# Reading a nanobody interface, swap by swap

A tyrosine on one helix of the target touches tryptophans from both the framework and the CDR2 loop of a nanobody binder. The target is a bacterial thiamine-binding protein domain-containing protein, or possibly one domain of it.

Target sequence: MNCALALQTLPRVESDEEVVRIVDEVIAYIDSTGLEYYVGPFETTVEGDLEQIMEIIKFSQLKAIEAGAPSVSSYIKLVYSPEKHILTTDEKISKYHK

Starting nanobody: QVQLVESGGGLVQPGGSLRLSCAASGFTFEDYAMTWVRQAPGKGPEWIATIWTDGSTDYADSTKGRFTISRDNAKNTLYLQMTSLKPEDTALYYCARVGAPKYYRDDKEYRGPGTQVTVSS

Backbone model:
Amino acid sequence: MNCALALQTLPRVESDEEVVRIVDEVIAYIDSTGLEYYVGPFETTVEGDLEQIMEIIKFSQLKAIEAGAPSVSSYIKLVYSPEKHILTTDEKISKYHK
Amino acid sequence: QVQLVESGGGLVQPGGSLRLSCAASGFTFEDYAMTWVRQAPGKGPEWIATIWTDGSTDYADSTKGRFTISRDNAKNTLYLQMTSLKPEDTALYYCARVGAPKYYRDDKEYRGPGTQVTVSS
Repeated sequence: MNCALALQTLPRVESDEEVVRIVDEVIAYIDSTGLEYYVGPFETTVEGDLEQIMEIIKFSQLKAIEAGAPSVSSYIKLVYSPEKHILTTDEKISKYHK
Repeated sequence: QVQLVESGGGLVQPGGSLRLSCAASGFTFEDYAMTWVRQAPGKGPEWIATIWTDGSTDYADSTKGRFTISRDNAKNTLYLQMTSLKPEDTALYYCARVGAPKYYRDDKEYRGPGTQVTVSS
């Protein structure tokens, strides 16, 4: 894999309950892709190849709109390394497990 | 317990067609979105298509137009109709139940063992 994503999806809806519902639908889509992902307190991280990551970004926007948001904003962090292996979360922390 | 079992794989010529099935048991099938993913040797998983509980579908760009996901809730079965198969489609194909968000590394993954599809002349 050559790409890592951190995605925070911010649907522009009026209630916290609707925000949670819509974000859960976006996370369900991400889960359905079979890529390695982790849901944190502010963002979801996803690991894959560049094309797969761009597809995740695109469909996450579409799912938020489909789920009922009139618009959506997102914060996106992207790491792309075409010639170099990007460390997975497990690889970054494995040497500190004792 | 949750069980998913794929079938329908095999050896097929380029341009051919296959229909994969995924038999589900141990849960209320109609209440869960279902997905197909494939994995070729030495590669990471590649999403193919998802069918949601309301019947709507999403397809990866690489398979859109050639593959069709469907489900029969009365038979607890998920399907993938594949046409115009190419050598690049050679992979282990597995179905999975779309689950709750994974907050922990040890969260249970509900997928089948997969069925091999080999597209070769």

All structures and changes in binding here come from computation, not experiment. Every swap is in the binder, whose residues are numbered sequentially rather than by an antibody scheme, and each is compared with the best design so far.

## Step 1: K102G

What consequence does K102G, in CDR3, have for binding?

Result: Predicted binding becomes stronger, and the swap is kept. The lysine lies against target Y37 and hydrogen-bonds to it through the backbone, while glycine only grazes the target. However, binder Y103 gains a backbone hydrogen bond with target V39, and binder R105 reaches target D31 and G34, though binder P101 leaves target I27. Glycine's flexibility may let the loop settle better.

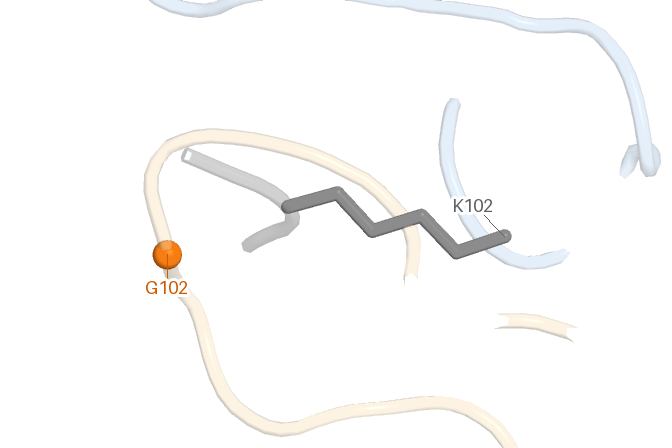
K102G, with the old binder laid onto the new pose; close-ups show old side chains in gray, new ones in orange and any nearby target residues in blue. Each close-up shows one of several predicted models, with close polar atoms joined by dashes; the text counts only contacts that most of the models share.

## Step 2: D58M

Does D58M, in CDR2, compromise binding?

Result: No, it greatly strengthens predicted binding and is carried forward. Aspartate forms a salt bridge with target K63 but sits near the like charge of target E66. Methionine instead rests against target Y29 and F59, suggesting that covering these rings is worth more than the bridge. Elsewhere, binder D54 comes near target E66, and binder Y103 loses its packing against target V39.

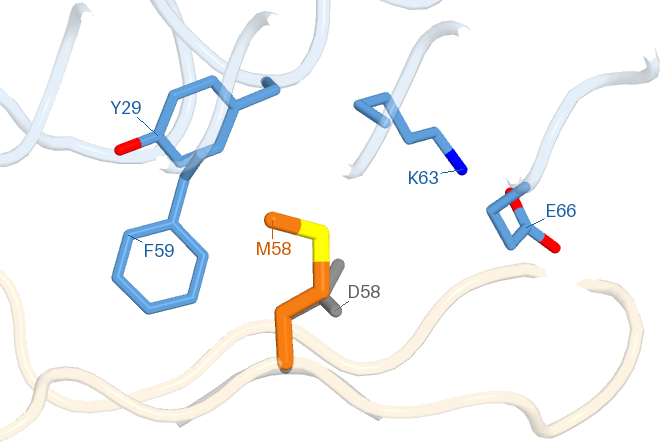
D58M with target Y29, F59, K63 and E66.

## Step 3: W52D

Good or bad for binding: W52D, in CDR2?

Result: Very bad, by prediction. Tryptophan covers target A28, Y29 and K63, whereas the aspartate variant cannot be placed reliably. A small, charged group is probably a poor substitute for that broad ring.

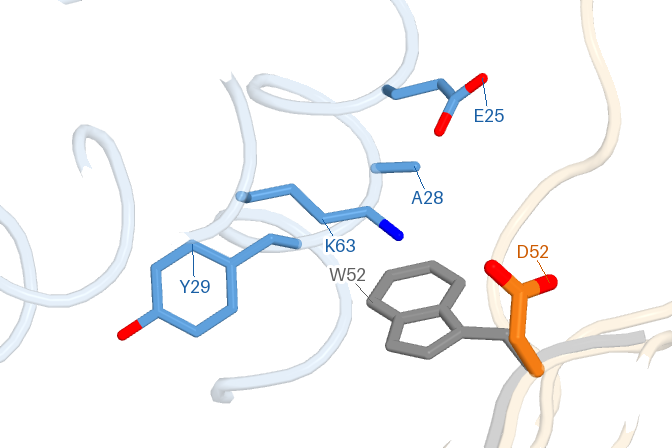
W52D laid onto the earlier pose, with target E25, A28, Y29 and K63.

## Step 4: A100K

True or false: A100K, in CDR3, boosts affinity?

Result: True, predicted affinity goes up, and the swap is kept. Neither residue touches the target consistently, so the contacts do not explain the gain.

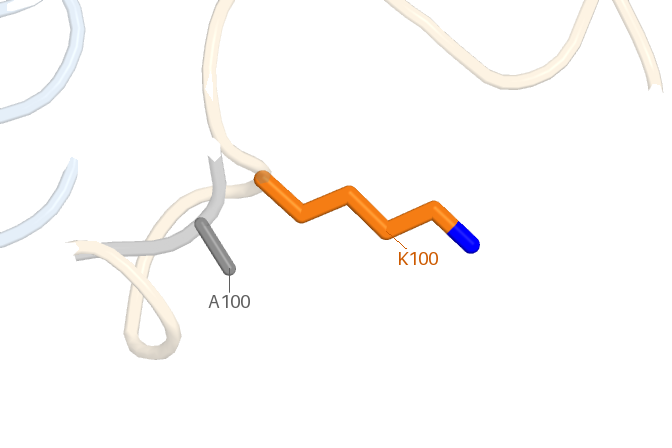
A100K, with no target residue close enough to draw.

## Step 5: W52F

What does W52F, in CDR2, do to complex formation?

Result: Complex formation is predicted to be strongly disfavoured. Phenylalanine keeps the contact with target K63 but loses A28 and Y29. An aromatic ring alone seems insufficient without tryptophan's reach.

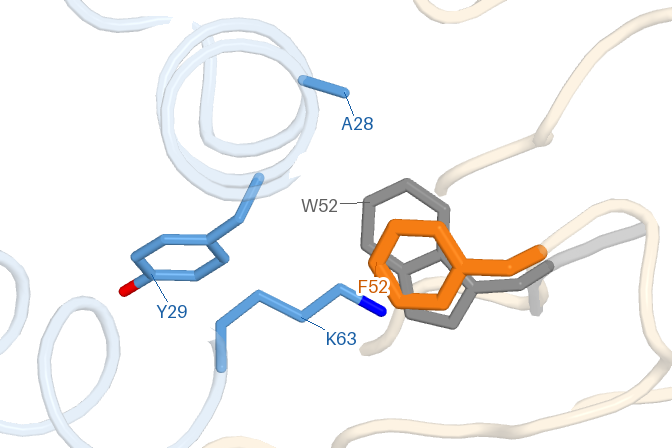
W52F with target A28, Y29 and K63.

## Step 6: T35Y

How does T35Y, in CDR1, affect binding?

Result: Predicted binding becomes far weaker. Threonine sits against target S32 and hydrogen-bonds to its backbone. With tyrosine no convincing complex emerges, perhaps because the ring has no room.

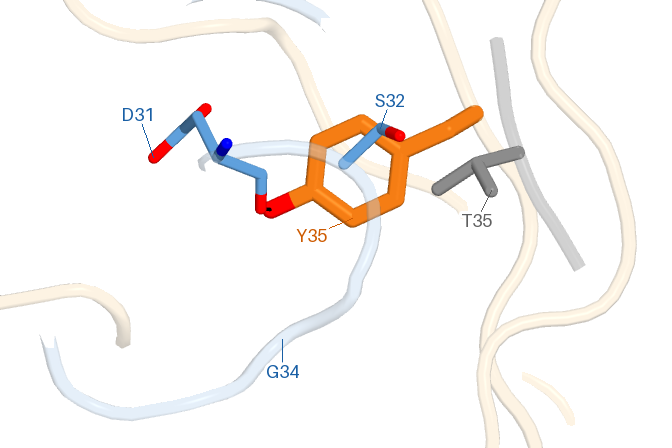
T35Y with target D31, S32 and G34.

## Step 7: Y104I

Is binding compromised by Y104I, in CDR3?

Result: No, predicted binding is about the same, and the tyrosine stays. In the best design so far it touches target D24, I27 and V39, while isoleucine makes no lasting contact. The contacts do not explain why that loss costs so little.

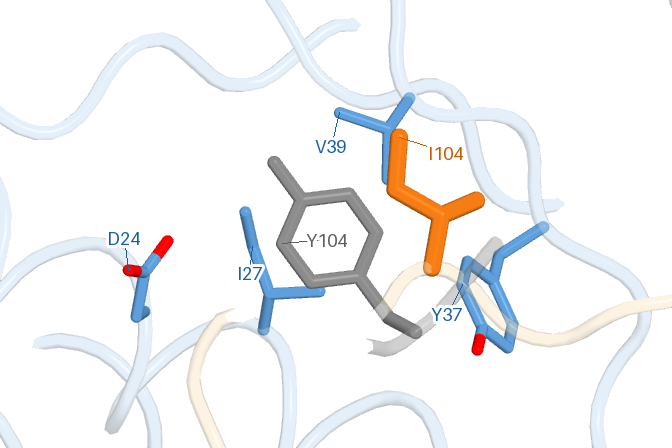
Y104I with target D24, I27, Y37 and V39.

## Step 8: S56K

Is S56K, in CDR2, good or bad for binding?

Result: Neither, by prediction, so it is not kept. Serine merely brushes target E66, while lysine lies against it and forms a salt bridge. The cost of shedding water and restraining a flexible side chain may offset the attraction.

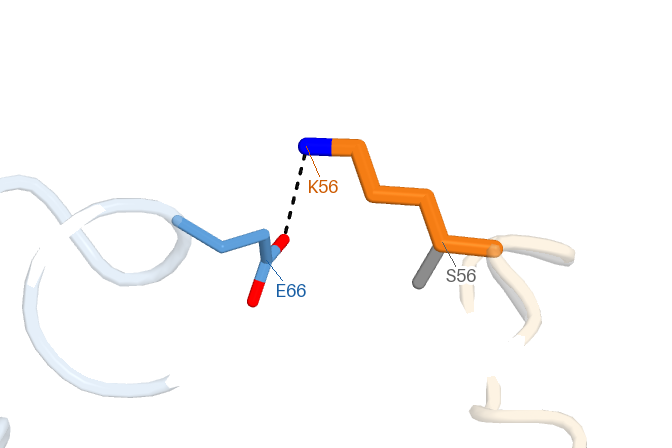
S56K with target E66.

## Step 9: P101Y

True or false: P101Y, in CDR3, raises affinity?

Result: False; predicted affinity falls steeply. Proline now nestles against target D24, E25 and A28, and the tyrosine variant finds no dependable placement. Proline's compact ring may both fit this helix and hold the loop in shape.

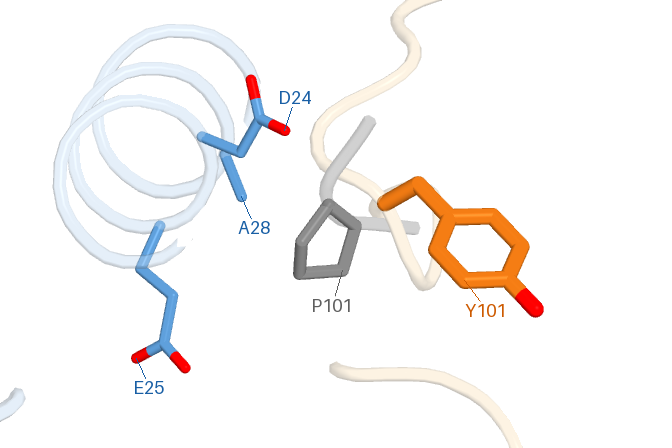
P101Y laid onto the earlier pose, with target D24, E25 and A28.

## Step 10: D54K

How does complex formation fare with D54K, in CDR2?

Result: It is predicted to be strongly disfavoured. Aspartate lies near the like charge of target E66, so lysine looks attractive, yet the variant's position on the target is uncertain. The contacts do not account for this; aspartate may support the turn of the loop.

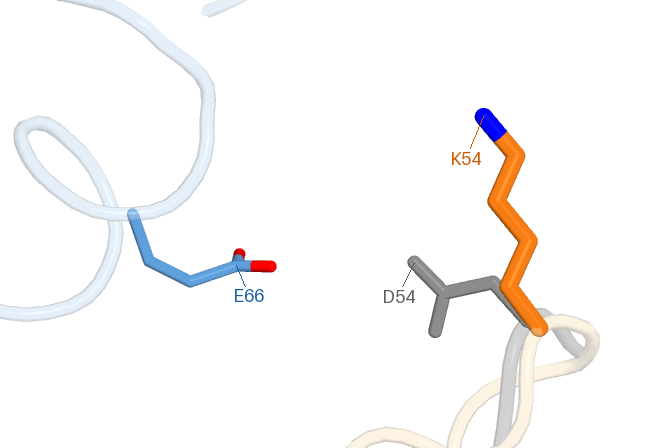
D54K laid onto the earlier pose, with target E66.

## Step 11: Y104L

What consequence does Y104L, in CDR3, have for binding?

Result: Essentially none is predicted, and the swap is set aside. Leucine gives up tyrosine's contacts with target D24, I27 and V39, while binder R105 gains one with target Y37. As with isoleucine, the ring appears dispensable.

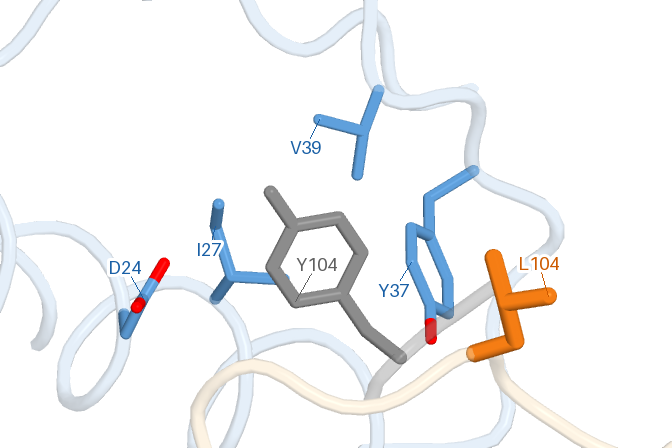
Y104L with target D24, I27, Y37 and V39.

## Step 12: T50L

Does T50L, in CDR2, compromise binding?

Result: Yes, predicted binding suffers badly. Threonine touches and hydrogen-bonds to target S32, whereas leucine yields no reliable complex. It is larger and lacks a hydroxyl, and either difference could matter.

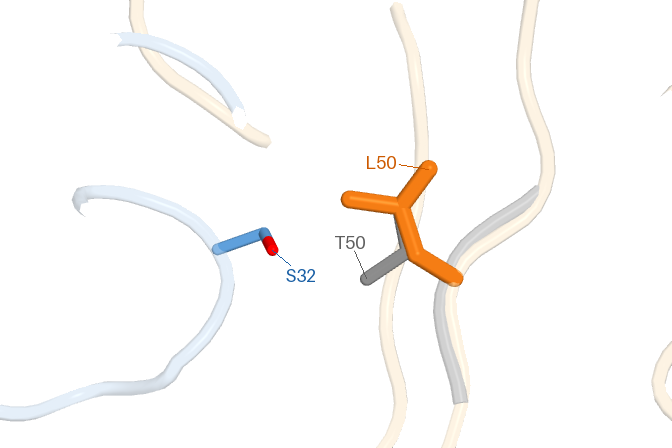
T50L laid onto the earlier pose, with target S32.

## Step 13: M58I

Good or bad for binding: M58I, in CDR2?

Result: Very bad, as modelled. Methionine lies against target Y29 and F59, but with isoleucine the binder has no clear placement. Being hydrophobic is apparently not enough: branching near the backbone may prevent the fit that a flexible chain achieves.

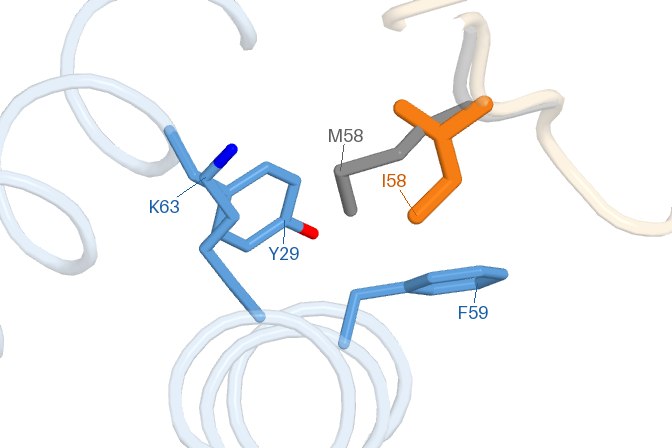
M58I laid onto the earlier pose, with target Y29, F59 and K63.

## Step 14: V98Q

True or false: V98Q, in CDR3, improves affinity?

Result: False; computed affinity drops sharply. Valine fits against target A28 and S32, and the glutamine variant gives no trustworthy arrangement. A longer, polar side chain probably suits this close packing poorly.

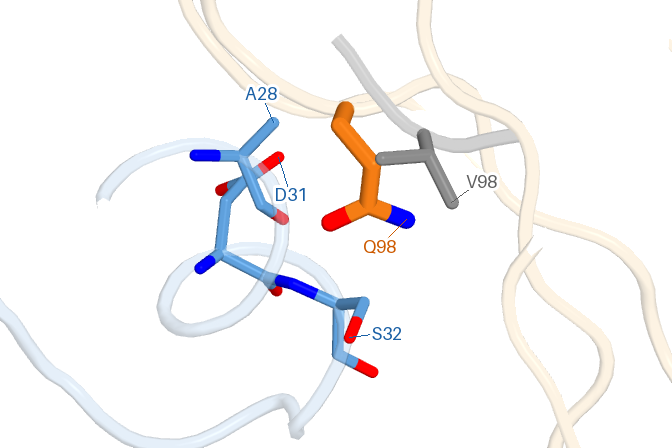
V98Q with target A28, D31 and S32.

## Step 15: P101H

What outcome does P101H, in CDR3, have for complex formation?

Result: It is predicted to be disfavoured. Histidine does not sustain proline's contacts with target D24, E25 and A28. Binder Y104 also loses target I27, although binder R105 gains target Y37. The penalty is smaller than with tyrosine, but again suggests that proline's shape matters.

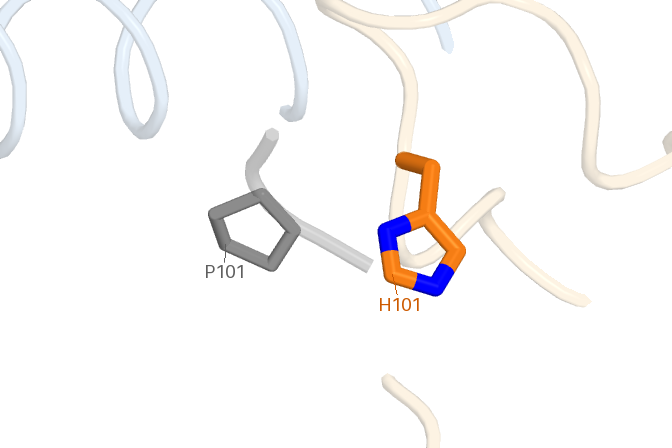
P101H, with the old binder laid onto the new pose and no target residue close enough to draw.

## Step 16: W52L

What does W52L, in CDR2, mean for binding?

Result: Modelled binding becomes much weaker. Tryptophan spans target A28, Y29 and K63, while leucine leaves the complex ill-defined. Together with aspartate and phenylalanine, this points to a need for the large, flat double ring.

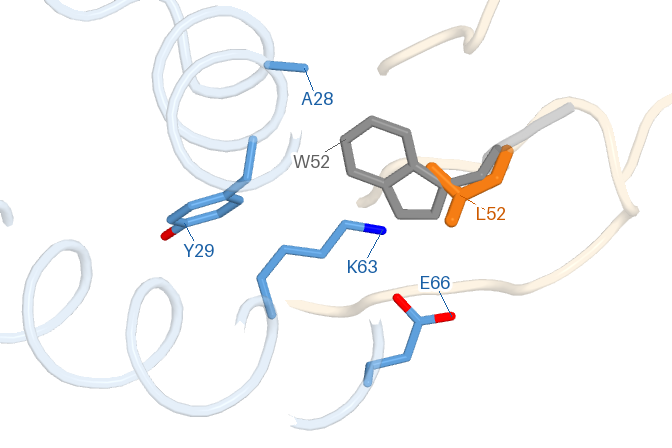
W52L laid onto the earlier pose, with target A28, Y29, K63 and E66.

## Step 17: M58W

Is binding compromised by M58W, in CDR2?

Result: Yes, predicted binding is weaker. Tryptophan keeps methionine's contacts with target Y29 and F59 and adds L62 and K63, so contacts alone do not explain the loss. Its bulk may strain the fit.

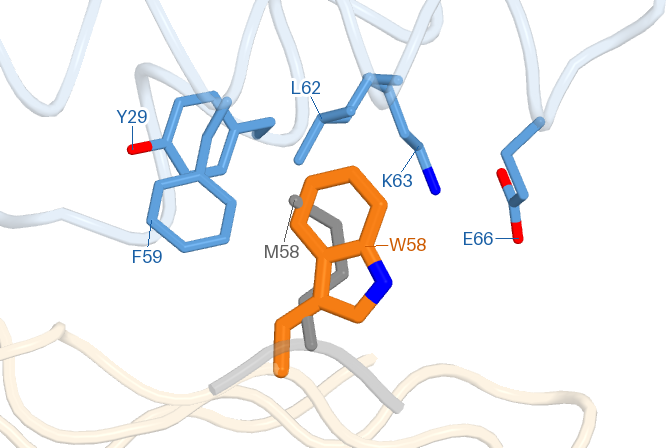
M58W with target Y29, F59, L62, K63 and E66.

## Step 18: T50Y

Is T50Y, in CDR2, good or bad for binding?

Result: Very bad, according to the prediction. Threonine hydrogen-bonds to target S32 at close quarters, and the tyrosine variant cannot be positioned with confidence. Tyrosine has a hydroxyl yet fares as poorly as leucine, suggesting that size is the shared problem.

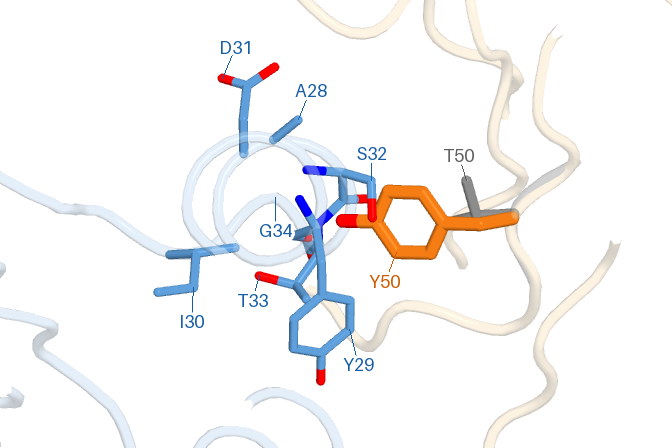
T50Y laid onto the earlier pose, with target A28 through G34.

## What does this target want from a binder?

The best design overall carries D58M/A100K/K102G. It is predicted to bind far better than the start, and its interface is modelled with confidence.

Final nanobody: QVQLVESGGGLVQPGGSLRLSCAASGFTFEDYAMTWVRQAPGKGPEWIATIWTDGSTMYADSTKGRFTISRDNAKNTLYLQMTSLKPEDTALYYCARVGKPGYYRDDKEYRGPGTQVTVSS

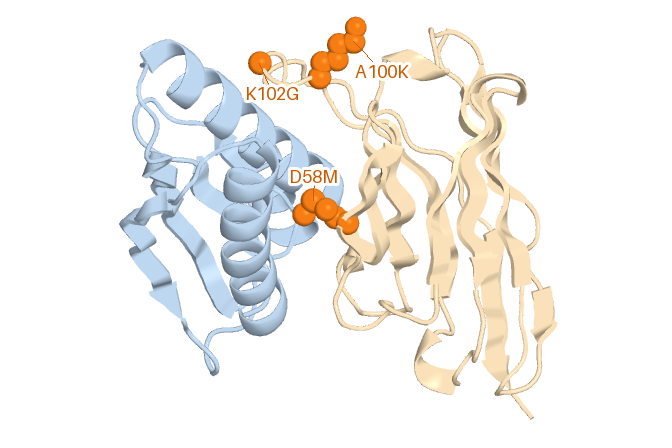
The whole final complex, with the target in pale blue, the binder in pale orange and side chains that differ from the start as orange spheres.

The predictions favour close packing around target Y29 and S32. Near Y29, that means tryptophan at binder position 52 and flexible, nonpolar methionine at 58. Around S32, it means small hydrogen-bonding threonines at binder positions 35 and 50 and compact valine at 98. Binder P45, W47, D61 and G99 also contact the target, but no swap tests them.

In CDR3, the predictions favour lysine at 100, proline at 101 and glycine at 102, while 104 accepts tyrosine, isoleucine or leucine. They argue against enlarging the binder residues around target S32, shrinking binder W52, or putting aspartate, isoleucine or tryptophan at 58. Nor do they reward lysine near target E66: it changes little at binder position 56 and costs a great deal in place of binder D54.